User: A tryptophan flanked by glutamates sits on a strand of my target, a DUF5348 domain-containing protein from Ruminococcus. What suits this surface?

Target: MKNYEYNPDDHKFETLGEFKFYLSCGANVGFKYNGVEYGIEGHENKFEIWIYNERFLAEDITLEQTLDFEFDGVKLRDFITTDDVEIIERIM

Starting minibinder: MSLFEIVYELLLRLAKKYLDPKSFEWYKRTLDRLRDQFNVVEARSESDPDFARAMRRRIARLLKKMIRFIARVIFRQLQNQ

A model of the two together, with the target as the first chain:
């Protein structure tokens, strides 16, 4: 096992599976998409989404509802592994 | 000095001692963002108390994760002595 469980240099989720694993473990994920900074956190298979320093967008939703949540009209599952997003924080 | 600032300074000191330079940069960046969030939350706590309460919970959870991260690093290094 590596001495560091987090990948401090990884500013991108490579696959949707990797992202789903992080969320399932209760990870905090901060990302910027189309100029807006958002946050997602999982706790006990429930999730919450917010706009950084602004307001909550959703709470008490499932993993699938989280992946299908639309940011600026685009589903999270469709952009979170692409170069269209900047991952700002990820910690499990 | 607030409790947050006390914990912040302790974690930076531990991170500087035990993390390689690249991991330390990540750790410090993450802590600095938490400090900025803490300052925003405190500035808005009177005008938007529901937001402030929710964000304090998030800050606390992430801070616990940061503490757990550095504790695991330290524990592993002590095992390798």
């Amino acid at each position: 096992m590596k001495n560091y469980e987090y990948n401090p240099d990884d500013h991108k989720f490579e696959t949707l599976g990797e992202f789903k694993f992080y969320l399932s473990c209760g990870a905090n994920v901060g990302f910027k998409y189309n100029g807006v900074e958002y946050g997602i956190e999982g706790h006990e298979n429930k999730f919450e989404i917010w706009i950084y320093n602004e307001r909550f967008l959703a709470e008490d939703i499932t993993l699938e509802q989280t992946l299908d949540f639309e940011f600026d009209g685009v589903k999270l599952r469709d952009f979170i592994t692409t170069d269209d997003v900047e991952i700002i924080e990820r910690i499990m | 000095m607030s409790l947050f600032e006390i914990v912040y300074e302790l974690l930076l000191r531990l991170a500087k001692k035990y993390l390689d330079p690249k991991s330390f940069e990540w750790y410090k960046r993450t802590l600095d963002r938490l400090r900025d969030q803490f300052n925003v939350v405190e500035a808005r706590s009177e005008s938007d108390p529901d937001f402030a309460r929710a964000m304090r919970r998030r800050i606390a959870r992430l801070l616990k994760k940061m503490i757990r991260f550095i504790a695991r690093v330290i524990f592993r290094q002590l095992q390798n002595q």

Model: The binder meets it with its second and third helices. All structures and changes in binding here come from computation, not measurement. Each variant is compared with the parent sequence, the best design up to that point.

User: What does the binder mutation Q37S do?

Model: It is predicted to strengthen binding greatly. On helix 2, glutamine rests against target Y52, whereas serine hydrogen-bonds to N53 in the same target loop. The shorter side chain probably places its polar group well, although binder K65 loses a hydrogen bond to target N28. Q37S enters the parent sequence.

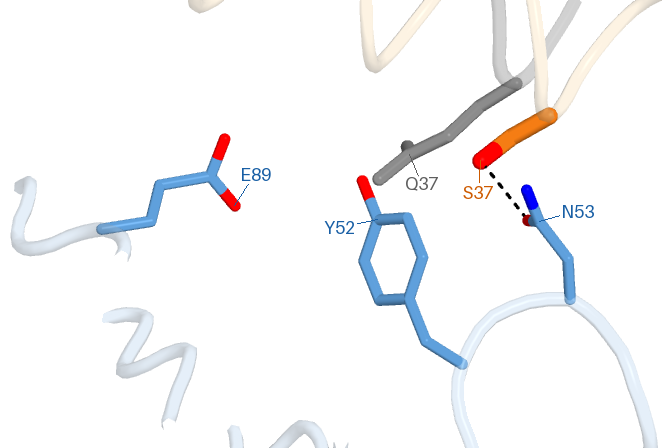
Q37S with target Y52, N53 and E89, showing the old side chain in gray, the new in orange and target residues in blue. Here and below, any dashes link polar atoms that lie close in one sampled model; the text goes by what most predictions agree on, which may be fewer bonds.

User: And V40A?

Model: The modelled interaction gets much weaker. Valine on helix 2 leans on target N53, which alanine scarcely reaches, so its extra bulk seems useful. Elsewhere, binder R57 gains a salt bridge and R68 loses a hydrogen bond. Valine stays.

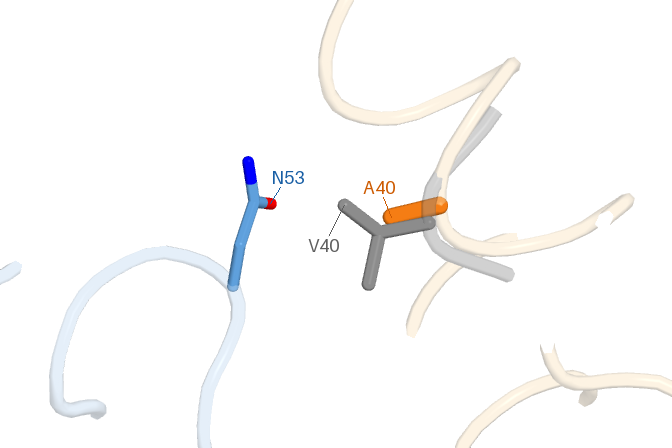
V40A beside target N53.

User: What about R58Y, on helix 3?

Model: The modelled interface deteriorates sharply, so arginine is kept. Both side chains lie against target W50, so that contact doesn't explain it. Removing a positive charge from acidic surroundings may matter, and binder K65 loses its salt bridge to target E41, though other polar contacts form.

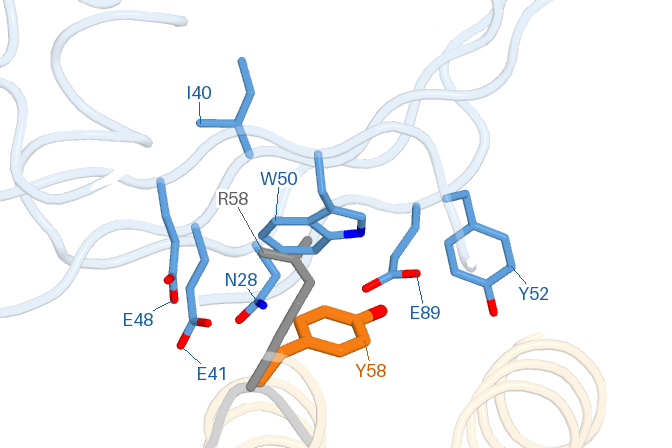
R58Y among target W50, Y52, E41, E48 and E89.

User: How does R61Y fare?

Model: The predicted effect is strongly negative. Arginine on helix 3 forms salt bridges with target E41 and E48, which an uncharged tyrosine cannot supply. That is a plausible cause, but this variant's placement is too uncertain to describe its contacts. The parent sequence stands.

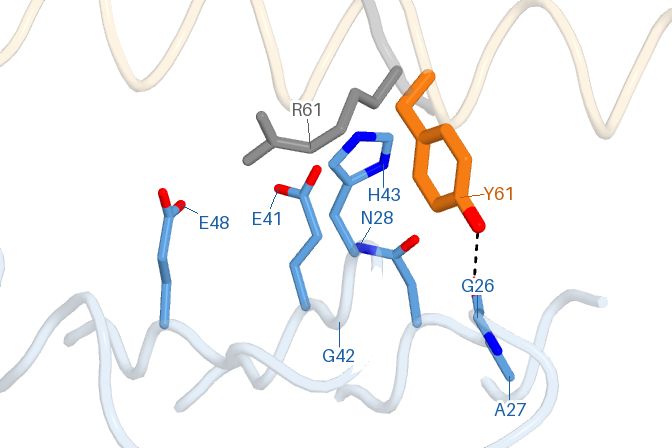
R61Y near target E41, H43 and E48.

User: What happens with R72G?

Model: It is predicted to weaken binding and is dropped. Arginine pairs with target E5, while glycine makes no lasting contact. The lost pair need not be the cause, since glycine's flexibility could also loosen helix 3.

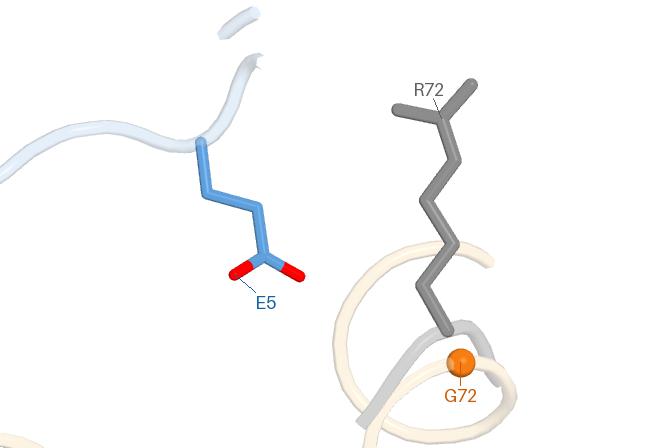
R72G beside target E5.

User: And S37A?

Model: The modelled interaction becomes far weaker. Alanine lacks the hydroxyl that bonds to target N53, suggesting that small size alone is not enough here. The variant's pose is unreliable, however, so its contacts are unknown. Serine remains.

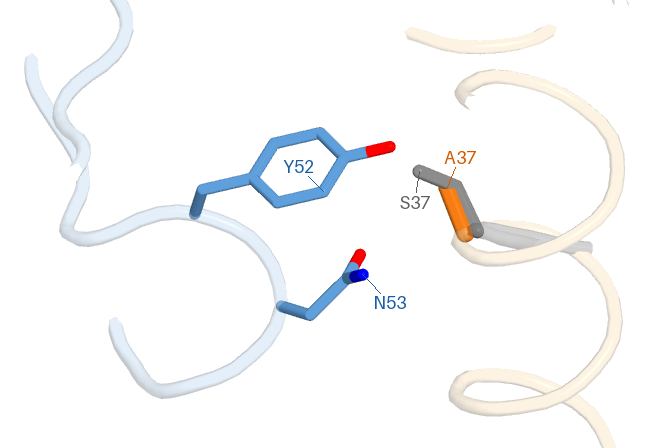
S37A with target Y52 and N53.

User: What does A54K do?

Model: The modelled interface improves. Alanine on helix 3 touches target F56; lysine keeps that contact and extends to a salt bridge with target E59. Its hydrocarbon stem and charged tip seem to suit a ring beside an acid. Binder M55 also settles against target N53. A54K is carried forward.

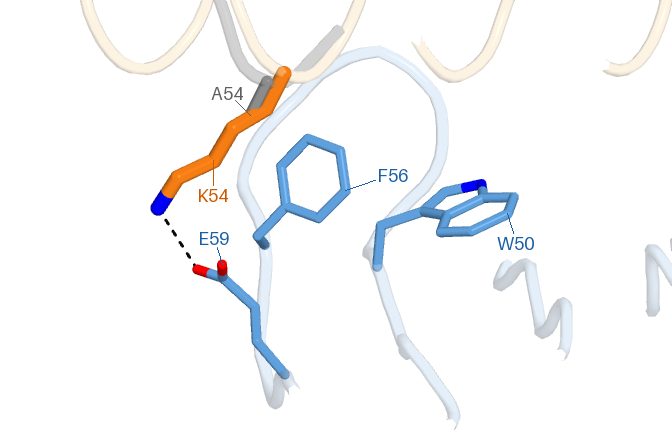
A54K with target W50, F56 and E59.

User: How about T30L?

Model: Predicted binding is essentially unchanged. Threonine on helix 2 grazes target E89, while leucine lies against both E89 and I91. Binder M66 loses its own contact with I91, so the gains may be offset. The mutation is not kept.

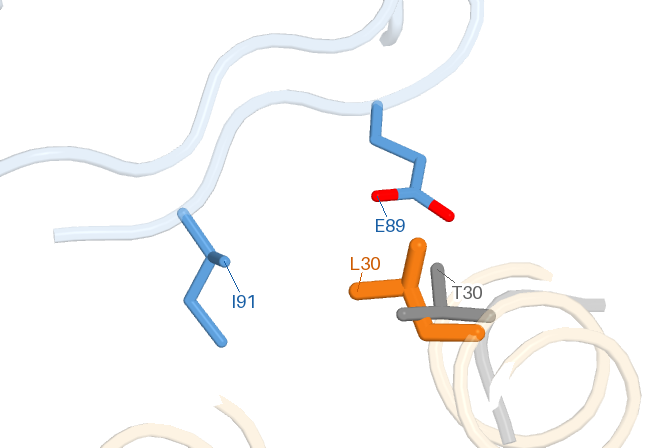
T30L beside target E89 and I91.

User: And R44M?

Model: This is predicted to weaken binding severely. Arginine on helix 2 donates a hydrogen bond to the backbone of target E54. Methionine cannot, and finds no stable partner, while binder M55 slips off target N53. Arginine probably helps secure this edge of the loop, and it stays.

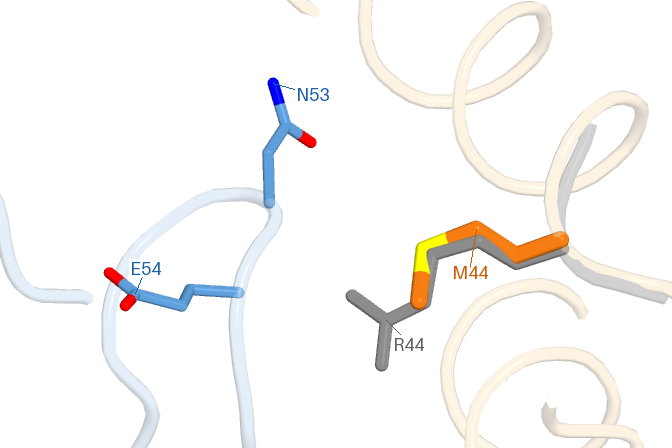
R44M with target N53 and E54.

User: What comes of R72Y?

Model: The predicted effect is neutral, leaving the parent sequence as it is. Tyrosine gives up the salt bridge and only brushes target E5. Either that pair contributes little, or new contacts elsewhere compensate, such as a hydrogen bond from binder W26 to target Y6.

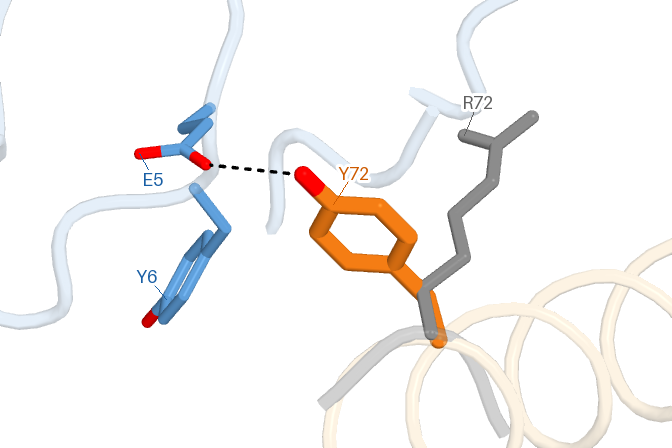
R72Y near target E5 and Y6.

User: What about K54N?

Model: The modelled interaction gets weaker. Asparagine still meets target F56 but, being shorter and neutral, loses the salt bridge to E59. That loss is the likely cost, and lysine is retained.

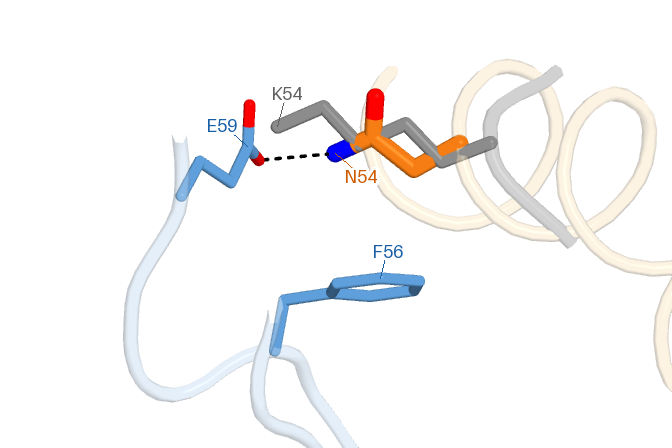
K54N with target F56 and E59.

User: And R29F?

Model: The modelled interface is about as good as before. On helix 2, a salt bridge with target D10 gives way to a nonpolar contact with target I88, apparently an even trade. The variant is set aside.

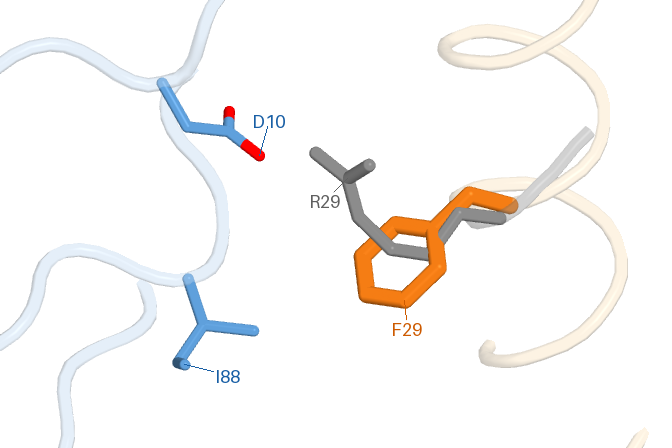
R29F with target D10 and I88.

User: How does F51Y fare?

Model: Predicted binding holds level. Either ring on helix 3 lies along target E54, R55 and F56. Tyrosine adds a hydrogen bond to the E54 backbone but loses contact with N53, which may cancel the benefit. Phenylalanine stays.

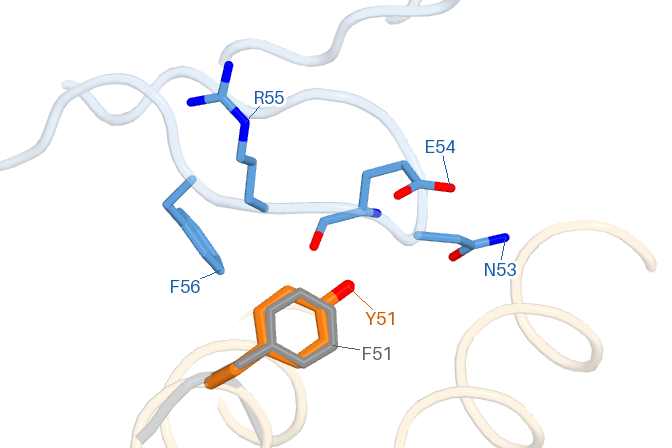
F51Y alongside target N53, E54, R55 and F56.

User: What does K54H do?

Model: The predicted effect is negative, so it is not adopted. Histidine keeps the contact with target F56 but not the pairing with E59. Shorter than lysine and mostly uncharged at neutral pH, it probably serves that glutamate poorly.

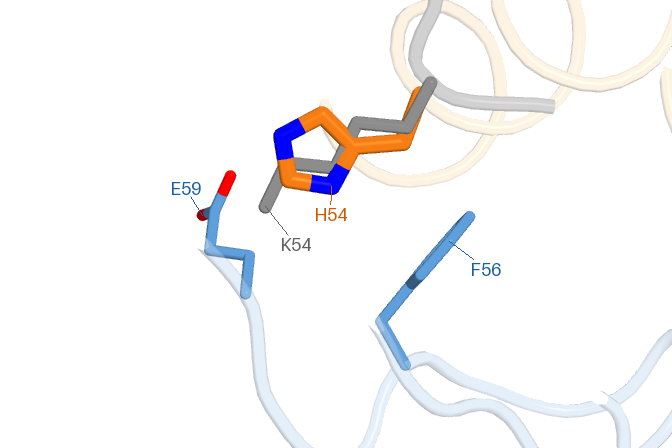
K54H beside target F56 and E59.

User: And K54D?

Model: The modelled interface deteriorates badly. Aspartate still touches target F56, but puts a negative charge near E59, and binder R61 loses its salt bridge to target E41. Turning attraction into repulsion would explain a larger penalty than with asparagine or histidine. Lysine remains.

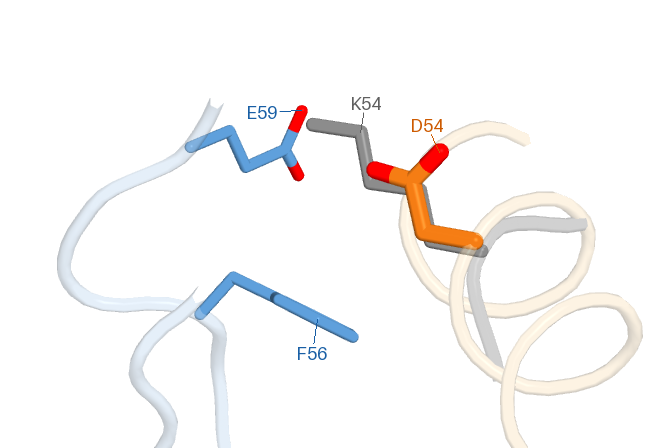
K54D near target F56 and E59.

User: What about R72D?

Model: The modelled interaction hardly changes, and the mutation is not kept. Aspartate loses the salt bridge to target E5 and holds no persistent contact. Since tyrosine is tolerated too, glycine's penalty more plausibly reflects the helix than the charge, though it arises in an earlier parent sequence.

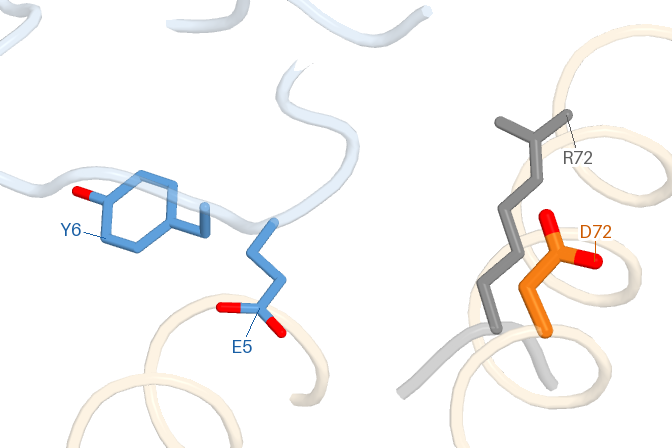
R72D with target E5 and Y6.

User: What happens with M55Q?

Model: It is predicted to strengthen binding. Methionine on helix 3 rests against target N53 and F56; glutamine preserves the F56 contact and hydrogen-bonds to N53, likely a better match for that polar amide. Binder R44 also gains a bond to the N53 backbone, and binder R58 meets target Y52 and F56. M55Q joins the parent sequence.

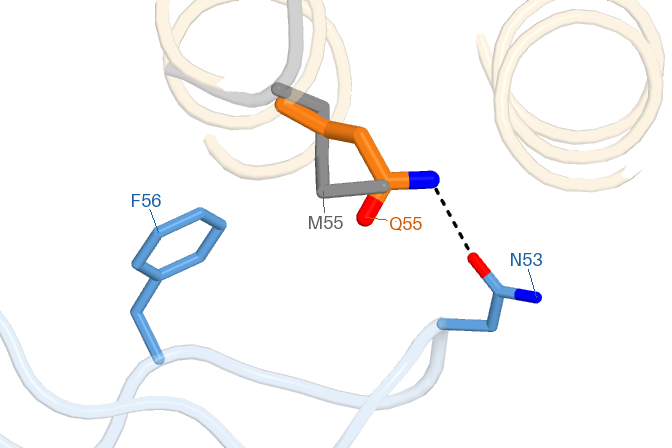
M55Q with target N53 and F56.

User: And R61K?

Model: The modelled interaction weakens. Arginine bridges target E41 and E48, whereas lysine only skims E41, and binder R58 and K65 lose contacts too. Charge alone seems insufficient: arginine's broad guanidinium group may be needed to span both acids. Arginine is kept.

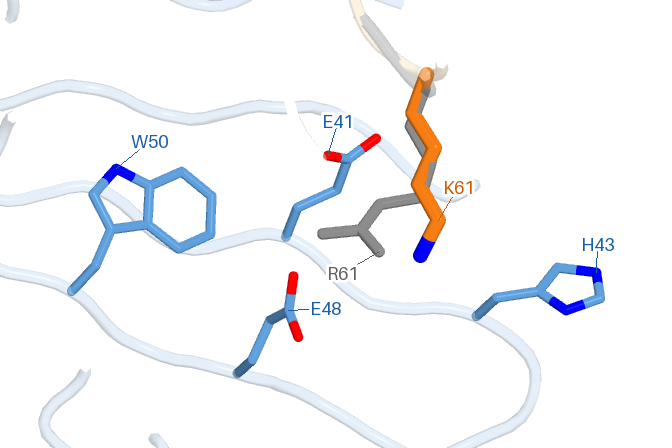
R61K among target E41, H43, E48 and W50.

User: Which design comes out best overall?

Model: The one carrying Q37S/A54K/M55Q. It is predicted to bind far more strongly than the starting design, and its interface is modelled with confidence.

Final sequence: MSLFEIVYELLLRLAKKYLDPKSFEWYKRTLDRLRDSFNVVEARSESDPDFARKQRRRIARLLKKMIRFIARVIFRQLQNQ

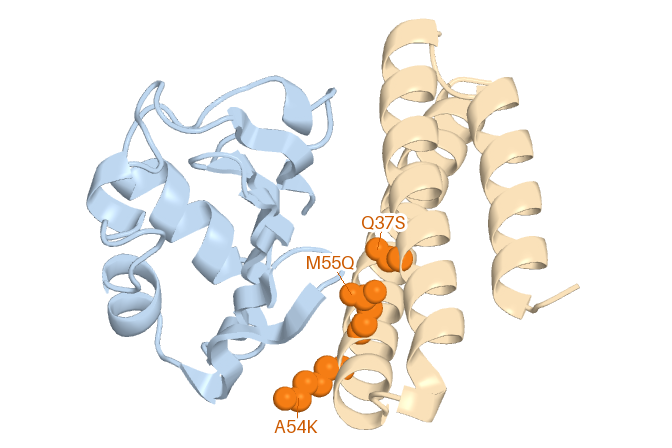
The whole final complex, with the target in pale blue, the binder in pale orange and side chains that differ from the start as orange spheres.

User: So what does this target want from a binder?

Model: Around the target's N53 loop, the predictions favor well-placed hydrogen bonds: from a small serine at binder position 37, a glutamine at 55, and an arginine at 44 that reaches the backbone. Beside them belong valine's bulk at 40 and an aromatic ring at 51.

Along the acidic strands, they favor positive side chains of suitable shape: lysine at 54 for target F56 and E59, arginine at 58 against target W50, and arginine at 61 across target E41 and E48. Binder R33 and K65 also form salt bridges, though no variant tests them.

The predictions argue against removing those hydrogen bonds or charges, shrinking position 40, placing an acid at 54 or putting glycine at 72. Extra nonpolar contact at 29 or 30 brings no computed gain.